# Editing a minibinder against an AraC/XylS-type domain

An arginine stands out among the aromatic and aliphatic side chains on one face of the target, an HTH araC/xylS-type domain-containing protein from a termite gut metagenome. A 63-residue minibinder is modelled against this surface. All structures and effects described here come from computational comparison of predicted complexes, not from measurement.

Target sequence: MTLVETLFDERFYDTLPEKDSLKASIQHIDNYLVNKLSYIFQPDRRIICAIDLIRQTKGILPLTAVAEQACLCQRHFERIFKFAVGISPKAFSKITKFNYTRYYLKTHPNESLYSAAVDCGYYDHTHLIKDFKTLAGDVPANFRY

Starting binder: MSKKEIPKNKEGIKKALAKLIKKEKYLKYAGPELTDEMKKELIKEIEEDKEEFKELVIAYKKQ

A model of the two together, with the target as the first chain:
């Protein structure tokens, strides 16, 4: 059963207020969303553990290793992770690494970008620069001060 | 991004809800990792998706 099928059935339409109550209809929909969304987040325990592992390893651990720790093949891991988290494990890991690297650059202002890139798990400083432009729209130098 | 028009029927409503839920999951589980600016943008997208969902449900009821 999909998440949408669990939350939204056709009887929802019958509970909407009468047409003369547009404001009441909006409030009813808002209440429905708040109430129902609070019940839907029940991800696979292996995905919860994968999230924690990616965080603990600052996005540096290869995703093949994360999937292996969860006892999942890479394709299945990617599918159930994206379903549970809303983004791919690659996107999640990239965000985690970027967040750690921002902190690292601020606390190591005199370290070269080359050395910082290696310490933060980028292949080289060019890849670090690309991720900063993609995720923050800015260059790494602006994060040292 | 360009907004794709979603059909004003039950399937269109289901698709709009799925899009909203996907972003709510993203905010819940990746939110702690996001910068303030990334979080603000995601919250804005979620609010826009909520408005779209409400408009589709109301339009469907009036049919």

That arginine, target R55, pairs with binder E33 at the end of helix 1. A short loop leads on to helix 2, which lies against target I29 and its neighbours. Each variant is compared with the parent, the best design at that point.

## E33D

E33D is predicted to stabilize the complex. Aspartate keeps the salt bridge to target R55 and adds a hydrogen bond to target N99, while binder M38 gains contact with target F98. The shorter side chain probably places its carboxylate within reach of both polar partners. This variant becomes the parent.

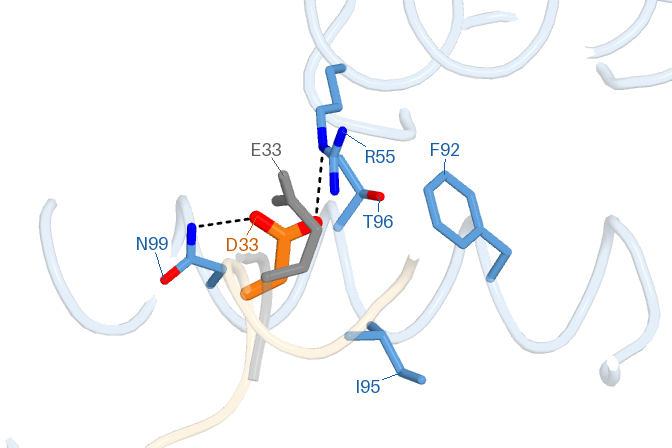
E33D, with the old side chain gray, the new one orange, and target residues including R55 and N99 blue. Here and below, any dashes link polar atoms that lie close in one sampled model; a bond that most other predictions lack is treated as absent in the text.

## K10F+L17K+A30Q+D33K

K10F+L17K+A30Q+D33K is predicted to destabilize the complex severely, leaving no reliable binding mode. The edits remove the acid that paired with target R55 and the lysine that paired with target E10. Charge repulsion at R55 is plausible, but no edit can be singled out.

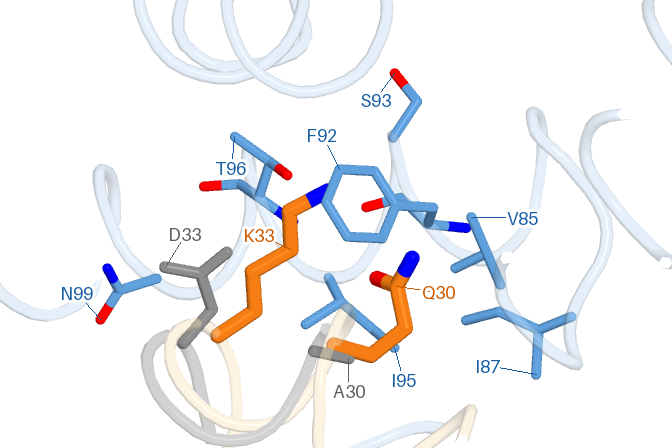
D33K and A30Q overlaid on the parent's pose, near target F92, I95 and N99.

## L17R+I21K+K22N+K28G

A large destabilization is predicted for L17R+I21K+K22N+K28G, and the binder's placement becomes uncertain. In the parent, I21 touches target L37 and I40, and K28 rests on target F41. New positive charges and lost packing may both contribute.

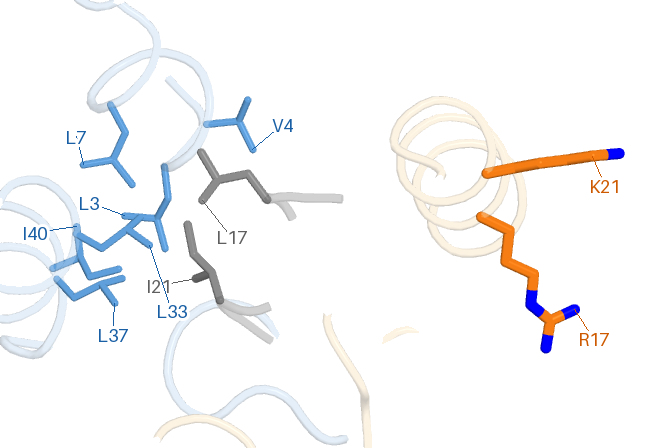
I21K and L17R overlaid on the parent's pose, near target L7, L33, L37 and I40.

## P32Y

P32Y is predicted to destabilize the complex. Proline and tyrosine both merely graze target R55, so the contacts do not explain the loss.

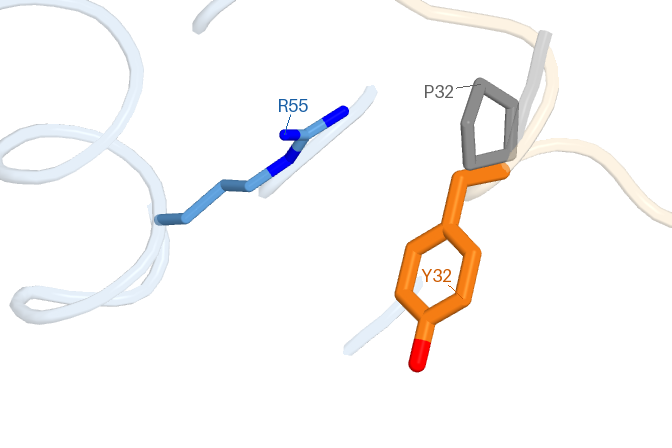
P32Y beside target R55.

## M38Q

With M38Q, predicted stability falls sharply. This helix 2 methionine lies against target F98, L135 and A136, whereas glutamine makes only a hydrogen bond to the L135 backbone. That bond apparently cannot replace the nonpolar packing.

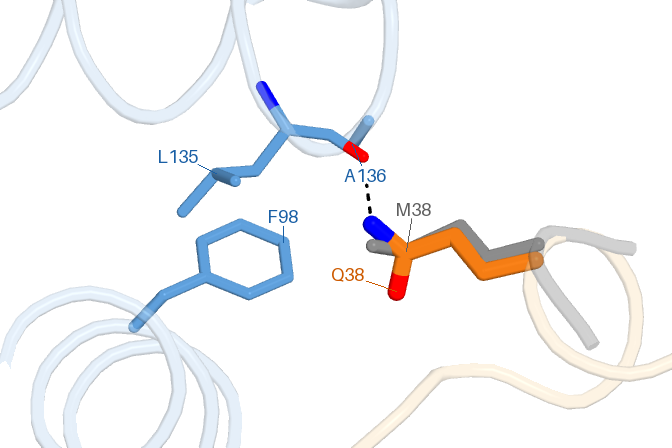
M38Q with target F98, L135 and A136.

## K25G

The model predicts that K25G destabilizes the complex. The lysine lays its hydrocarbon stem along target I40, F41 and V85 and hydrogen-bonds to the target F83 backbone. Glycine keeps only faint contact and may also loosen helix 1.

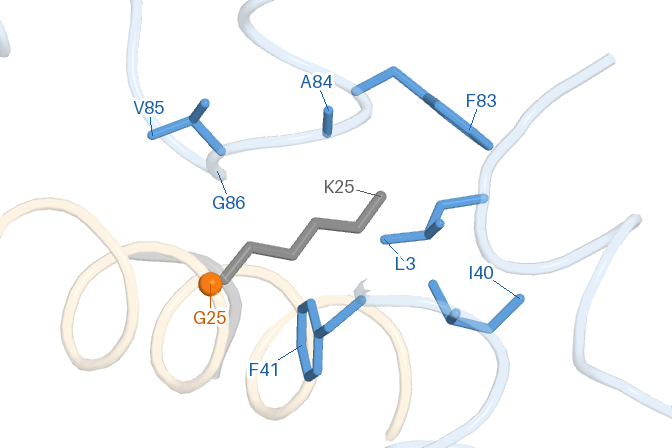
K25G with target I40, F41, F83 and V85.

## K10R+K25Y+L34F+I58A

K10R+K25Y+L34F+I58A is predicted to be strongly destabilizing, and no dependable pose emerges. Rings replace the lysine bonded to target F83 and the leucine against target I95, while alanine shortens the side chain that met target L22 and I29. Their effects cannot be separated.

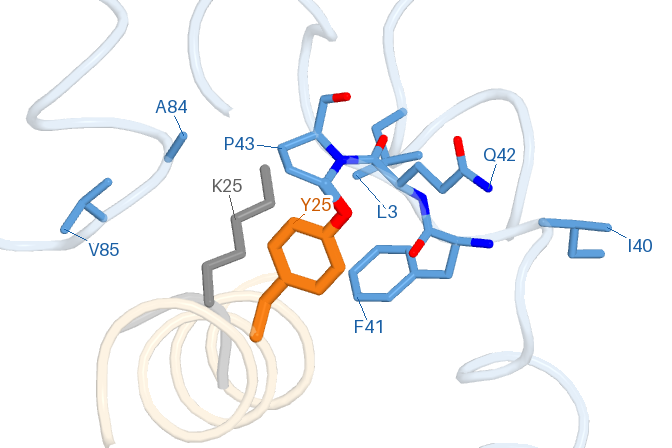
K25Y near target I40, F41 and V85.

## A30V

Adding a branch with A30V is predicted to destabilize the complex greatly. Alanine touches target F92, and valine also reaches target I87 and I95. However, binder L34, T35 and M38 lose contact with target I95, R102 and F98, respectively. The extra bulk seems to prop the neighbouring loop away from the surface.

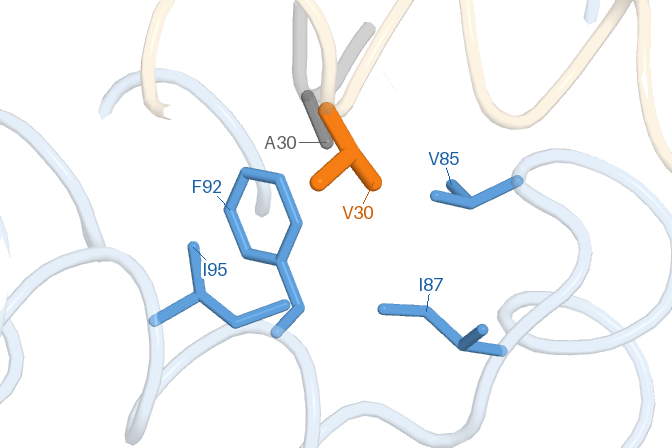
A30V with target I87, F92 and I95.

## L34D

L34D brings a steep predicted destabilization, with no credible docking geometry. The loop leucine covers target I95, a nonpolar surface that would offer a carboxylate little compensation for shedding water.

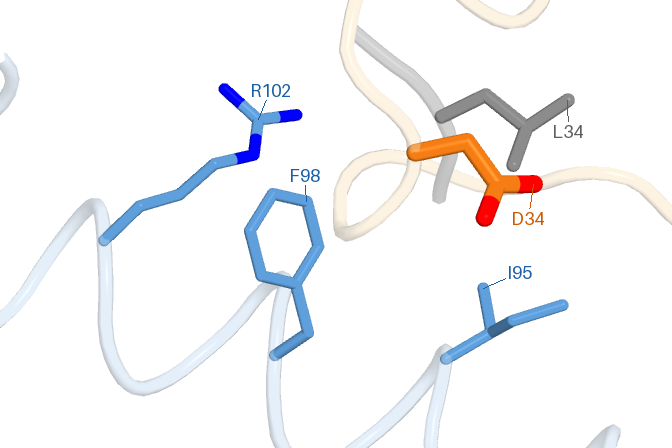
L34D overlaid on the parent's pose, near target I95, F98 and R102.

## Y26V+M38Y+K54I+K61L

Together, Y26V+M38Y+K54I+K61L are predicted to destabilize the complex. Binder V26 keeps the backbone hydrogen bond to target V85 but loses target I87 and I95, and Y38 only brushes target L135. I54 and L61 gain contact with target I26 and Y13, respectively, but the salt bridges to target D30 and E10 disappear. The losses appear to outweigh the gains.

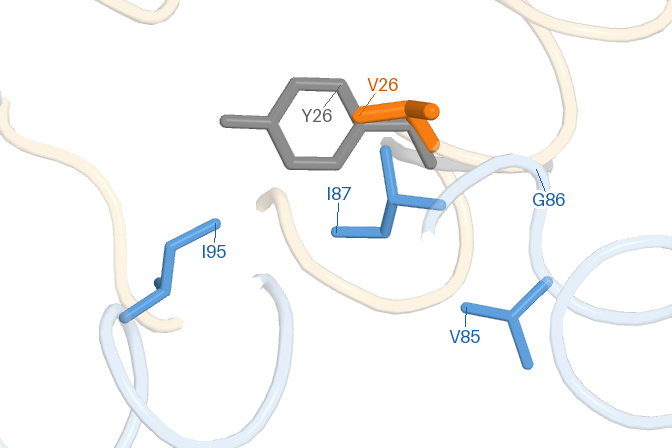
Y26V with target V85, G86, I87 and I95.

## A30I

For A30I, the prediction is a major destabilization without a trustworthy pose. Alongside the valine result, this suggests that the space against target F92 is too tight for a branched side chain.

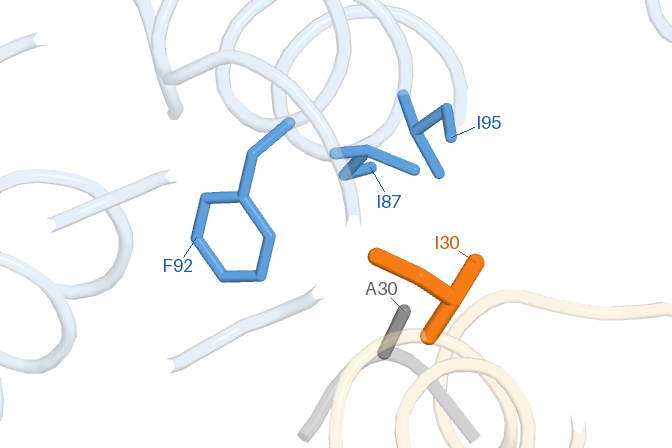
A30I with target I87, F92 and I95.

## L34S

L34S is predicted to destabilize the complex heavily, and the binding mode is unresolved. Serine is uncharged, so the similar result with aspartate probably reflects more than charge: both are too short and polar to cover target I95.

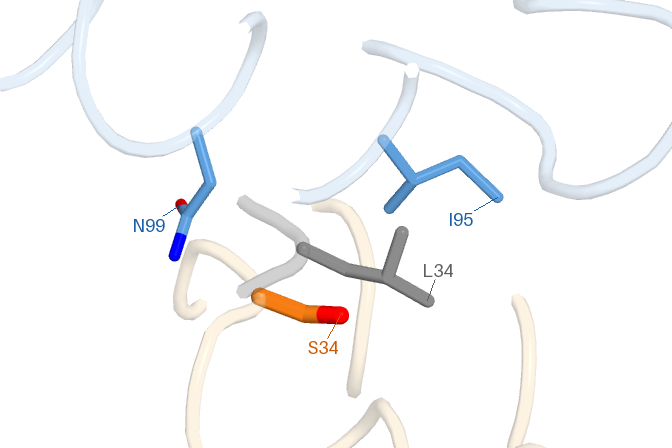
L34S near target I95 and N99.

## F53R

Predicted stability drops substantially with F53R. The helix 2 phenylalanine sits on target I29 and L33, whereas arginine hardly reaches I29. The binder shifts, and its I13 leaves target F8 and Y13. The ring likely anchors this end of the interface.

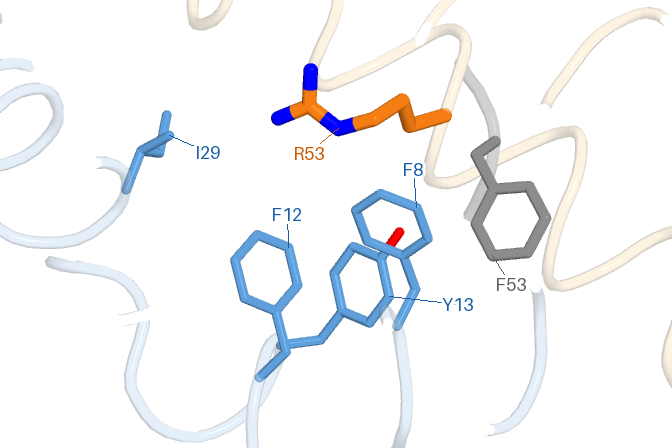
F53R with the old binder overlaid on the new pose, near target F8, F12, Y13 and I29.

## L20Y

The helix 1 edit L20Y is predicted to stabilize the complex. Leucine touches target L33, while tyrosine spans both L33 and L37, and binder K50 also comes against L33. The broader ring seems to cover this hydrophobic patch more fully. The parent now carries L20Y+E33D.

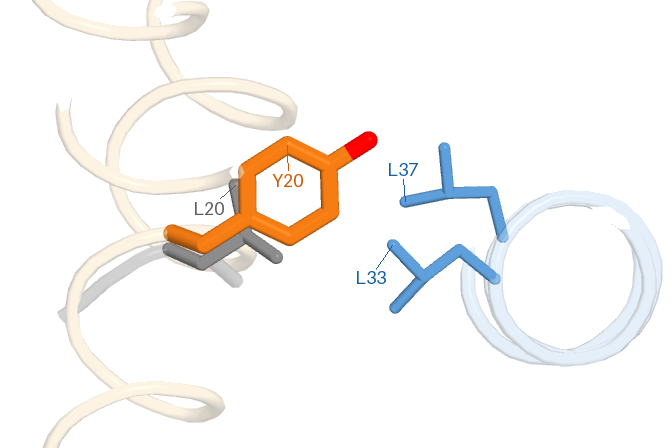
L20Y with target L33 and L37.

## K22F

K22F is predicted to destabilize the complex markedly, leaving its geometry in doubt. The lysine touches target G86 and lies near the like-charged target K82. Phenylalanine would remove that repulsion, but a rigid ring may fit poorly against the exposed backbone there.

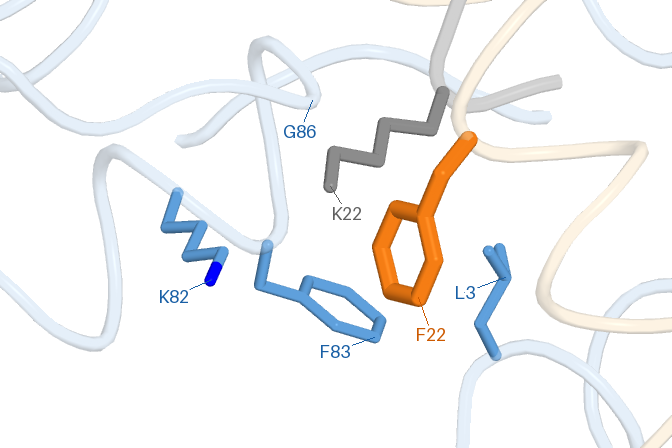
K22F near target K82, F83 and G86.

## Y20L+Y29F+D33E+K50F

A pronounced destabilization is predicted for Y20L+Y29F+D33E+K50F. The two reversions give up contact with target L37 and the hydrogen bond to target N99. Binder F29 retains the tyrosine's contacts, and F50 lies against target D30 and L33. Undoing the earlier gains probably contributes, although no edit is isolated here.

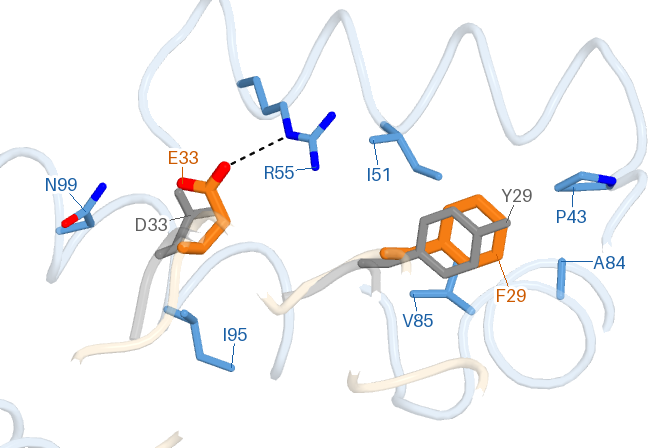
Y29F and D33E with target P43, I51, R55 and N99.

## L34M

L34M is predicted to leave stability essentially unchanged, and the parent is retained. Methionine loses the contact with target I95 and only skims target R102. That particular contact is therefore not the whole explanation at this position, and a sizeable, flexible nonpolar side chain may be enough to support the loop.

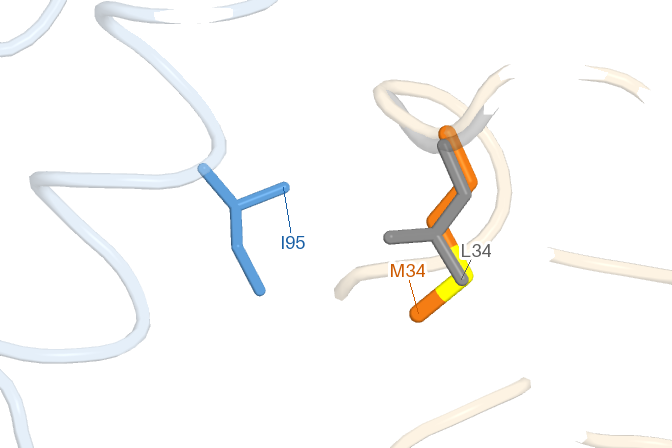
L34M beside target I95.

## I21E+K22R+Y26I+Y29F

In combination, I21E+K22R+Y26I+Y29F are predicted to stabilize the complex. Binder E21 forms a salt bridge with target K36 while still touching target I40, and R22 adds a hydrogen bond to the target G86 backbone. I26 keeps the backbone bond to target V85 and lies on G86 and I87, while F29 adds contact with target F41.

Binder contacts with target F8 and E10 are lost, apparently outweighed by these well-matched polar and nonpolar pairings. No single edit can take the credit, and all four pass into the parent.

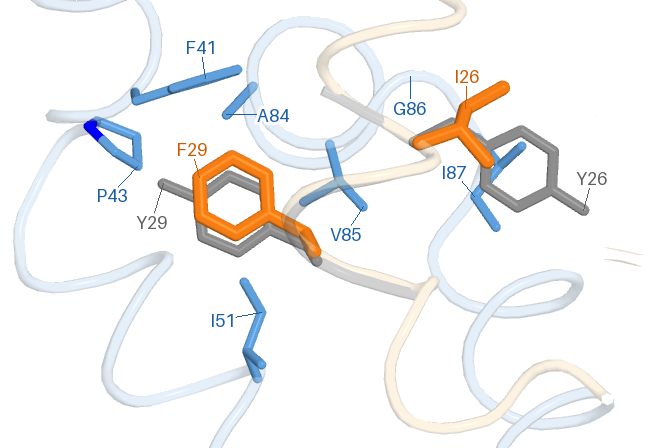
Y29F and Y26I with target F41, P43, I51, V85, G86 and I87.

## L17K

L17K is predicted to destabilize the complex profoundly. Leucine rests on target Y32, but lysine finds no lasting partner. The binder moves, separating its Y20 from target L33 and its E21 from target K36. The leucine probably helps hold helix 1 in position.

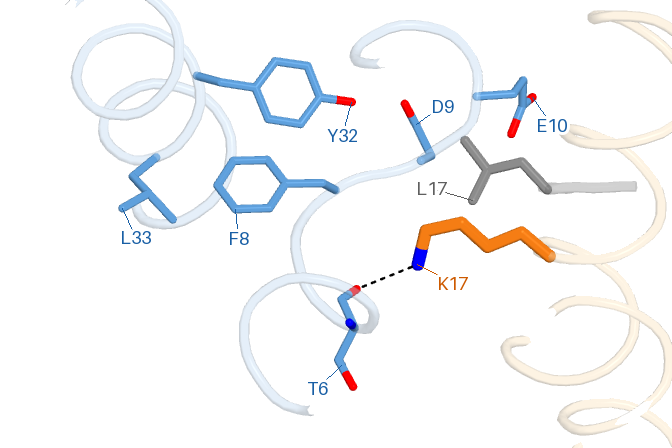
L17K near target F8, E10, Y32 and L33.

## What the predictions favor

The best design carries L20Y+I21E+K22R+Y26I+Y29F+E33D. It is predicted to form a far more stable complex than the starting binder, and its interface is modelled with confidence.

Final binder: MSKKEIPKNKEGIKKALAKYERKEKILKFAGPDLTDEMKKELIKEIEEDKEEFKELVIAYKKQ

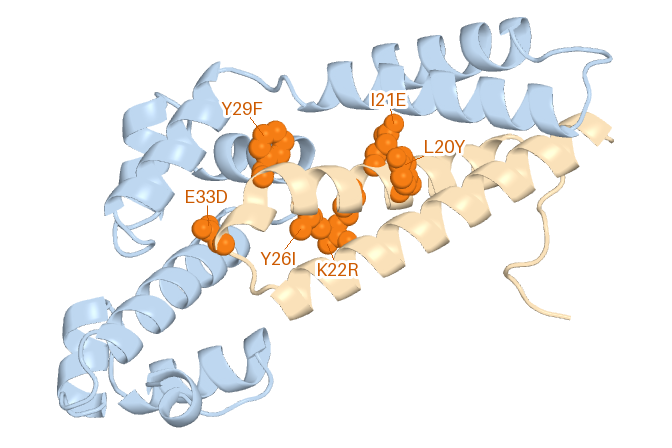
The final complex, with the target pale blue, the binder pale orange and side chains that differ from the start as orange spheres.

The predictions favor broad hydrophobic coverage: binder L17 on target Y32, an aromatic ring at binder position 20 on target L33, and binder F53 on target F12, I29 and L33. Further along helix 1, I26 and F29 cover the target surface around V85, although their individual contributions are untested.

Polar groups are favored where they have specific partners. Aspartate at binder position 33 engages target R55, T96 and N99, and the long lysine at 25 reaches the target F83 backbone. Binder E21 and R22, supported only as part of a combination, meet target K36 and G86.

Binder position 30 is best kept as small as alanine, and 34 as leucine or methionine. Methionine is preferred to glutamine at 38, and proline to tyrosine at 32. The predictions argue against positive charge at 17 or 53, phenylalanine at 22, glycine at 25, branching at 30 and short polar side chains at 34.